The target is a Kazal-like domain-containing protein from Bacteroidota, and the sequence used here may be a single domain of it. The binder is a 117-residue nanobody, numbered sequentially along its chain rather than by an antibody scheme.

Target sequence: MNRFFCCLAATLLISCKTAQTDCIDTAKINPEALCTMQFDPVCGCNKQTYSNACLAENAGVTAYTKGACPE

Starting nanobody: QVQLQESGGGLVQAGGSLRLSCAASGSISSSNYLGWYRQAPGKQRELVAVILGGDAYYADSVKGRFTISRDNAKNTVYLQMDSLRPEDTAVYYCNAYNPAVGGNSYWGQGTQVTVSS

Predicted structure:
Amino acid sequence: MNRFFCCLAATLLISCKTAQTDCIDTAKINPEALCTMQFDPVCGCNKQTYSNACLAENAGVTAYTKGACPE
Amino acid sequence: QVQLQESGGGLVQAGGSLRLSCAASGSISSSNYLGWYRQAPGKQRELVAVILGGDAYYADSVKGRFTISRDNAKNTVYLQMDSLRPEDTAVYYCNAYNPAVGGNSYWGQGTQVTVSS
Repeated sequence: MNRFFCCLAATLLISCKTAQTDCIDTAKINPEALCTMQFDPVCGCNKQTYSNACLAENAGVTAYTKGACPE
Repeated sequence: QVQLQESGGGLVQAGGSLRLSCAASGSISSSNYLGWYRQAPGKQRELVAVILGGDAYYADSVKGRFTISRDNAKNTVYLQMDSLRPEDTAVYYCNAYNPAVGGNSYWGQGTQVTVSS
């Protein structure tokens, strides 16, 4: 989950740093969301395990992978 | 069970500053969202700022003016509000919930912030 901001190479101290993409979209945060109780864990881009994708999405998580985050 | 107590609201002139505090009691895991919402009369409650895992997130309307922070030793979250505007007038609520496992969301009773011109 990376955005690269490569500066114009010829005139700047070049640092092609990995741009941080916001993992959390504040417009999607809903602390009152109703999600199922199904246990099908996902690992959010913020390295937080969520019990299912609905919980991750209503926490504002914009990207996740199937399965719990590694310990 | 979590209990939340807000403080620091009041009357302030436009351009002024206030700092809100939210003291949490009970068990708070590192997976909780802690944050601030606000509700103006006749409007829906809206997100102001949240902290998760040390990262802060803000509504567009307050970016650059408000700063959320957390003191883990005191189990307290703060909202520093600078460059206040009359449209920031609202009741401000502290919120905690655990989105990792679901369950109840917890809210404080709210603190009034009034910004006069």

The site on the target spans a mostly loop stretch from I24 to A33, a strand at Q48–Y50 followed by S51, and a helix bearing L55, N58 and A59. All structures and binding effects described here are computed, not measured.

At the start, nanobody Y37, Y97, S105 and W107 surround target P31, and the last two hydrogen-bond to target E32. Nanobody Y33 lies against target I29 and A59, while L47 meets target T26 and Y57 meets target I24. In CDR3, P99 rests on target Y50 and A59, and the A100 backbone hydrogen-bonds to target S51. Substitutions are always in the nanobody, and each design is built on and compared with the running best, initially the starting sequence.

Y57→W/N95→L/P99→D gives a far poorer predicted binder. No reliable pose emerges, so the new contacts are unknown. P99 lay against target Y50 and A59, where a charged aspartate may be costly to bury, though either other substitution could contribute.

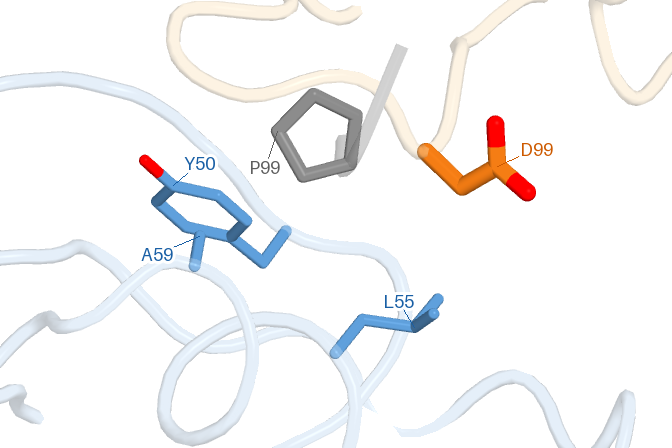
P99→D near target Y50, L55 and A59, with the old side chain gray, the new one orange and target residues blue. Dashes in these pictures mark polar contacts in a single prediction; the discussion ignores those that don't recur across predictions.

L52→F/Y97→L is a poorer predicted binder than the start. Before substitution, Y97 leans on target P31 and L52 only grazes target N46 and Y50. The variant cannot be placed with confidence, leaving the cause open.

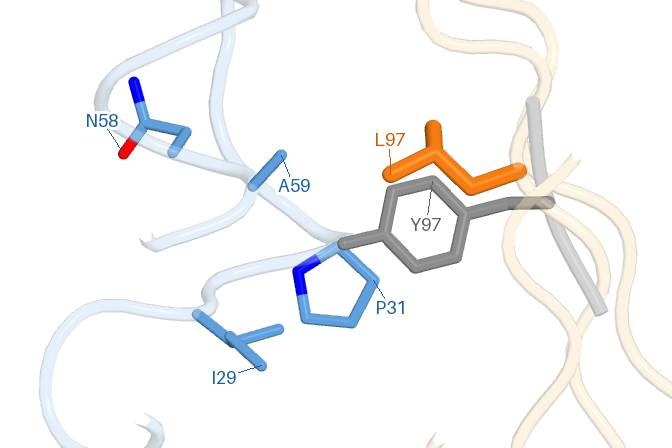
Y97→L with target I29, P31, N58 and A59.

With L52→G/V101→A, the nanobody is again a poorer predicted binder. Its pose is uncertain, and the old contacts explain little: L52 was marginal, as was V101 beside target S51 and L55.

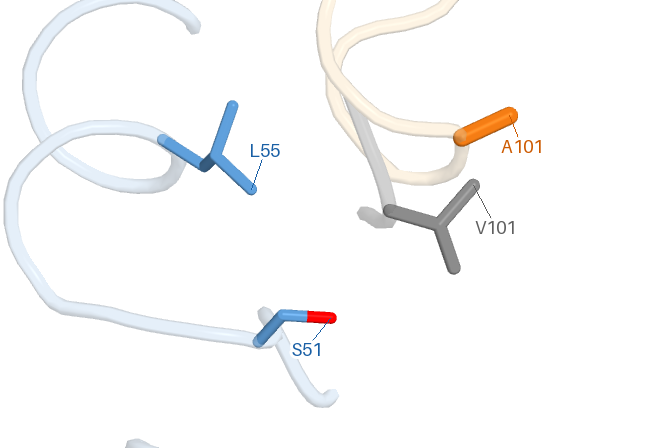
V101→A with target S51 and L55.

Y97→R/P99→L/A100→M also yields a poorer predicted binder. It alters CDR3 residues that met target P31, Y50, A59 and Q48. Without a dependable pose, no one substitution can be blamed.

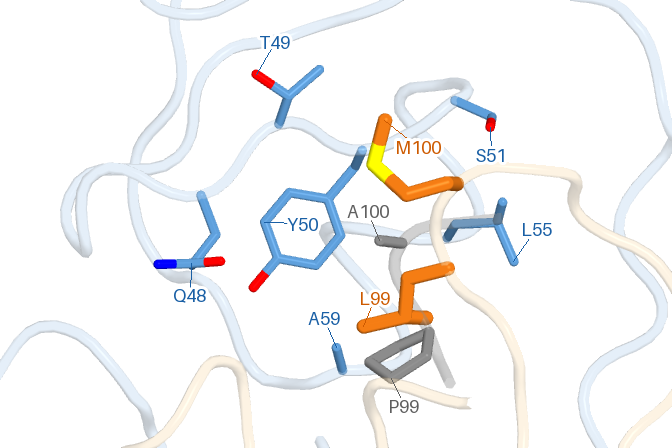
P99→L/A100→M with target Q48–S51, L55 and A59.

S31→D/L52→T/Y97→S leaves predicted binding about level, and the start remains the running best. D31 stays at the fringe of target Q48, T52 makes no lasting contact, and S97 only brushes target P31. P99 loses target Y50, but Y33 hydrogen-bonds to it, and nanobody L47 and V50 reach target I29. These gains may offset the losses.

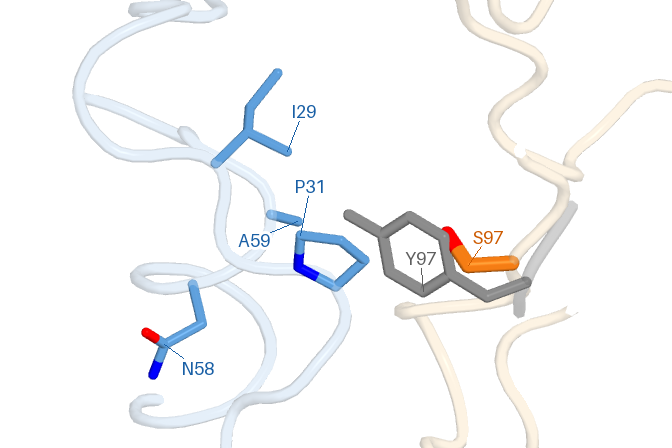
Y97→S with target I29, P31, N58 and A59.

Y57→S/S105→Y makes a far poorer predicted binder, with no trustworthy pose. Serine at 57 offers less surface to cover target I24, and tyrosine may be too bulky where S105 fitted against target P31 and bonded to E32.

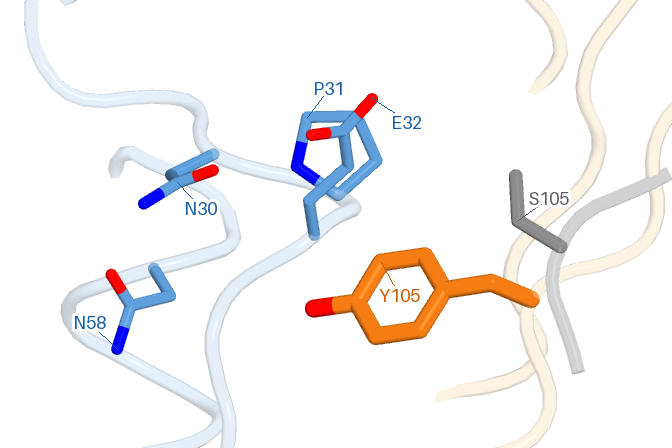
S105→Y with target N30, P31, E32 and N58.

Y33→E/G102→N is likewise a far poorer predicted binder, and its placement is unresolved. Y33 covered target I29 and A59 and bonded to the A59 backbone, whereas G102 scarcely reached target L55. A carboxylate probably suits the nonpolar surface facing position 33 badly.

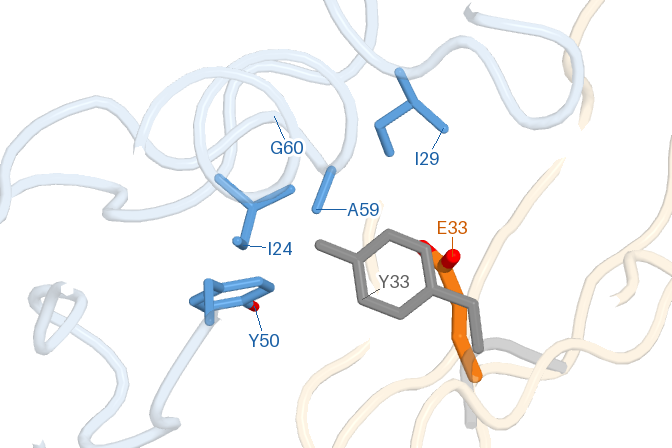
Y33→E, laid onto the earlier design's pose, with target I24, I29, Y50, A59 and G60.

Y97→R/P99→F produces a far better predicted binder and becomes the running best. R97 keeps the contact with target P31 and adds hydrogen bonds to the backbone of P31 and A33, whose carbonyls are natural partners for a guanidinium group. F99 extends proline's contacts with target Y50 and A59 to I29, N30 and N58, bridging loop, strand and helix. Nanobody L47 gains target I29, while S105 loses its bond to target E32. R97 appeared earlier in a poorer design with L99 and M100, so its value probably depends on its neighbors.

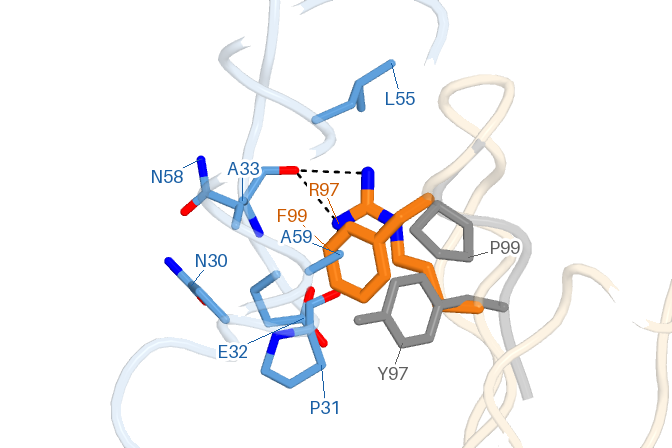
P99→F/Y97→R with target N30–A33, L55, N58 and A59.

Y57→L/Y58→I is a comparable predicted binder and is not carried forward. L57 retains target I24 and adds T21, while position 58 stays peripheral to target T26. Nanobody L52 and D55 form hydrogen bonds to target Q20, but these extra contacts at the edge bring no net gain.

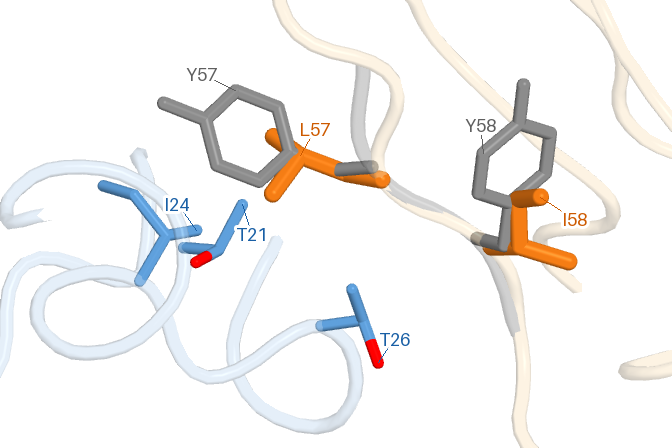
Y57→L/Y58→I with target T21, I24 and T26.

R97→F/S105→R results in a far poorer predicted binder. F97 still touches target P31 but cannot hydrogen-bond, and R105 takes over the bonds to the target P31 and A33 backbone. Nanobody L47 loses target I29, and S31 loses a bond to target Q48. Supplying arginine from another position apparently does not reproduce the fit.

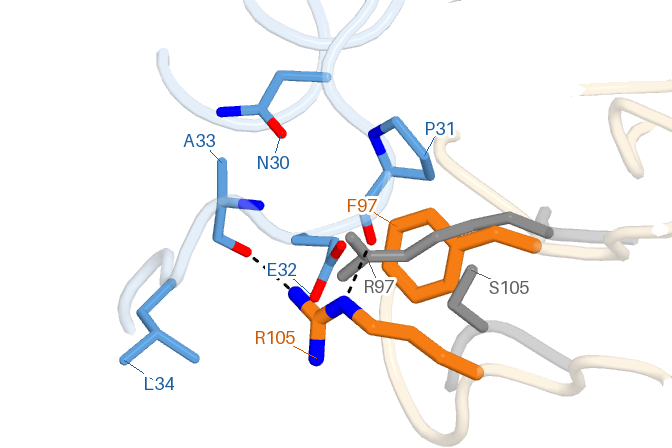
S105→R/R97→F with target N30–L34.

Y33→M/A100→M/G102→A gives a better predicted binder, which takes over as the running best. M33 keeps target I29 but gives up A59 and its backbone bond. M100 preserves the bonds to target S51 and lies along Y50 as well as Q48, while A102 reaches target M37. F99 also gains target P31. The added nonpolar contact plausibly outweighs the lost hydrogen bonding, though no substitution is tested alone.

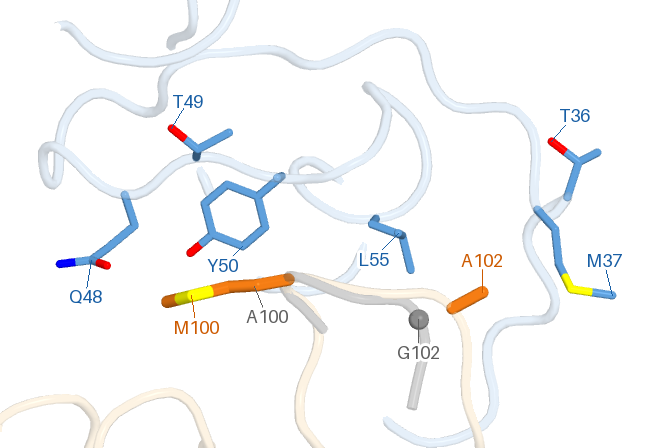
A100→M/G102→A with target T36, M37, Q48–Y50 and L55.

L52→N/S105→T is a far poorer predicted binder. N52 hydrogen-bonds to target Y50 and the A59 backbone, where leucine made little contact, and T105 keeps serine's bond to the target P31 backbone. However, F99 loses target N30 and M100 loses target Y50, suggesting that the new bonds come at the expense of CDR3 packing.

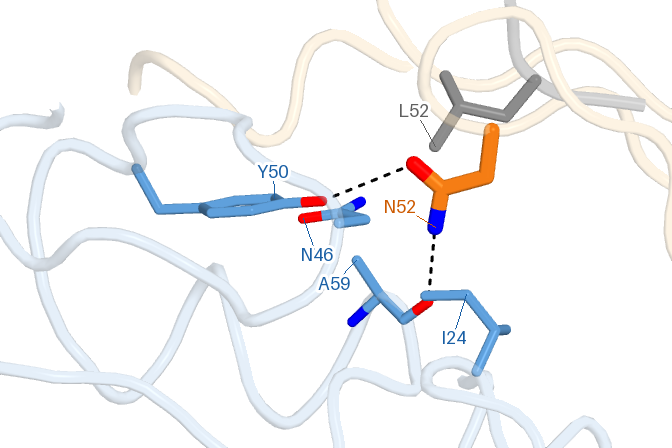
L52→N with target I24, N46, Y50 and A59.

L52→H/M100→I/A102→L, too, makes a far poorer predicted binder. H52 bonds to target Y50, I100 and L102 keep their predecessors' contacts, and F99 slips off target P31. Changes this small do not explain so large a drop.

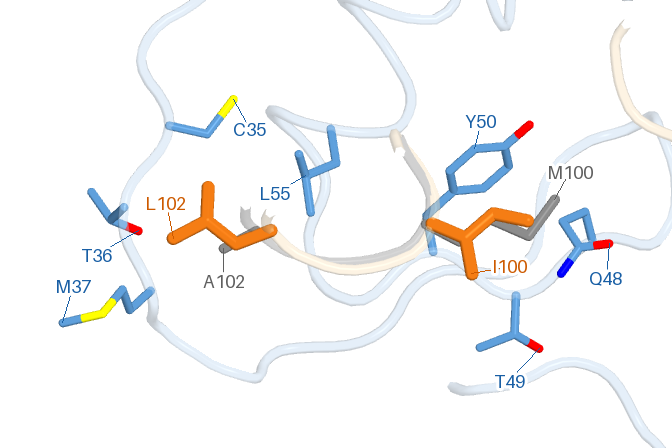
M100→I/A102→L with target C35–M37, Q48–Y50 and L55.

From R97→M/A102→S comes a far poorer predicted binder. Methionine cannot make arginine's bonds to the target P31 and A33 backbone and lies against target N58 instead, while F99 loses target N30, P31 and N58. S102 still meets target M37, so the loss of R97 is the likelier cause.

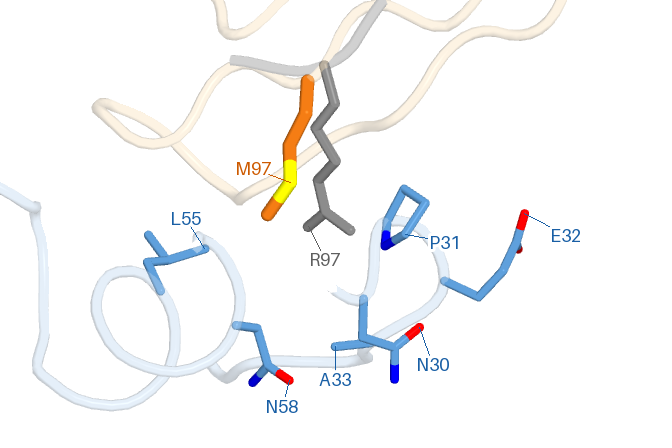
R97→M with target N30–A33, L55 and N58.

Y57→H/V101→L is a better predicted binder and is adopted as the running best. H57 covers target I24 as tyrosine did, and L101 remains marginal beside target S51. Nanobody V50 gains target I29, while F99 loses target P31. The contacts offer no clear reason for the improvement.

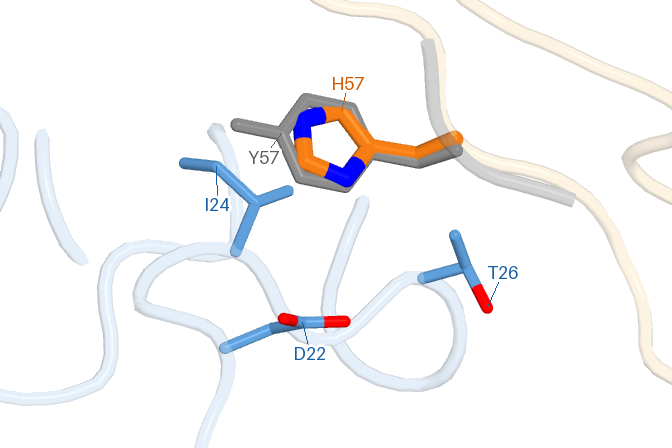
Y57→H with target D22, I24 and T26.

L52→I/F99→L yields a far poorer predicted binder. I52 reaches target I24, but L99 keeps only Y50 of phenylalanine's target partners, losing N30, N58 and A59 while adding a backbone bond to S51. Nanobody L47 and V50 lose target I29, and M100 shifts from target Q48 to T49. Leucine seems too small to span this surface.

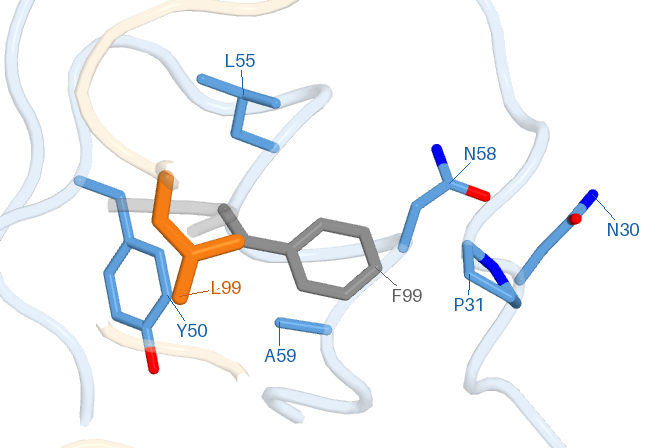
F99→L with target N30, P31, Y50, L55, N58 and A59.

With L52→F/Y58→E, the design is a far poorer predicted binder. F52 now contacts target Q48, E58 stays peripheral to target T26, and the other contacts hold. Crowding at 52 or the new charge at 58 could be responsible, but the contacts do not settle it.

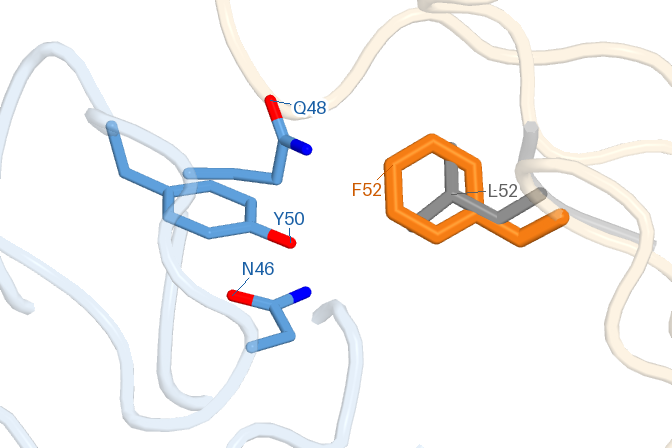
L52→F with target N46, Q48 and Y50.

F99→L/L101→I/S105→G gives a far poorer predicted binder. L99 again loses target N30, N58 and A59, and I101 remains marginal. G105 lacks serine's bonds to target E32 and the P31 backbone, and nanobody M33 and L47 lose target I29. The recurring pattern with L99 supports a need for the ring at this position.

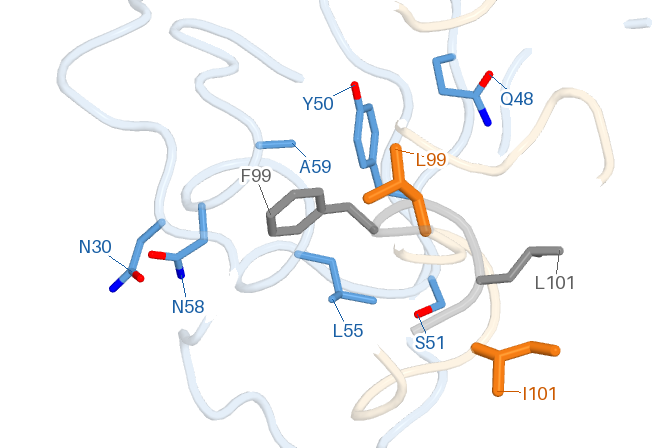
F99→L/L101→I with target N30, Q48, Y50, S51, L55, N58 and A59.

The best design overall carries Y33→M/Y57→H/Y97→R/P99→F/A100→M/V101→L/G102→A. It is a far better predicted binder than the start, and its interface is modelled with confidence.

Final nanobody: QVQLQESGGGLVQAGGSLRLSCAASGSISSSNMLGWYRQAPGKQRELVAVILGGDAHYADSVKGRFTISRDNAKNTVYLQMDSLRPEDTAVYYCNARNFMLAGNSYWGQGTQVTVSS

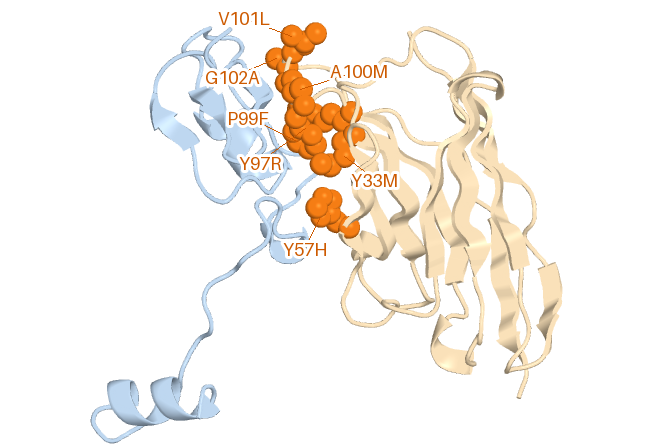
The whole final complex, with the target pale blue, the nanobody pale orange and side chains that differ from the start as orange spheres.

For this target, the predictions favor an interface carried by nanobody CDR3: arginine at 97 to bond to the target P31 and A33 backbone, and phenylalanine at 99 to span target N30, Y50, N58 and A59. Methionine at 100 suits target Q48 and Y50 while its backbone pairs with S51. Small residues are favored at 102, near target M37 and L55, and at 105, where serine joins nanobody Y37 and W107 around target P31 and E32. Nonpolar side chains at nanobody 33, 47 and 50 cover target I29, and histidine at 57 meets target I24.

The predictions disfavor replacing R97 with a nonpolar residue, shrinking F99, putting acidic residues at 33 or 99, and enlarging S105. Nanobody L52 is best left alone, since no design that changes it improves, even with new hydrogen bonds to target Y50. Because every design combines substitutions, these preferences for single positions remain inferences.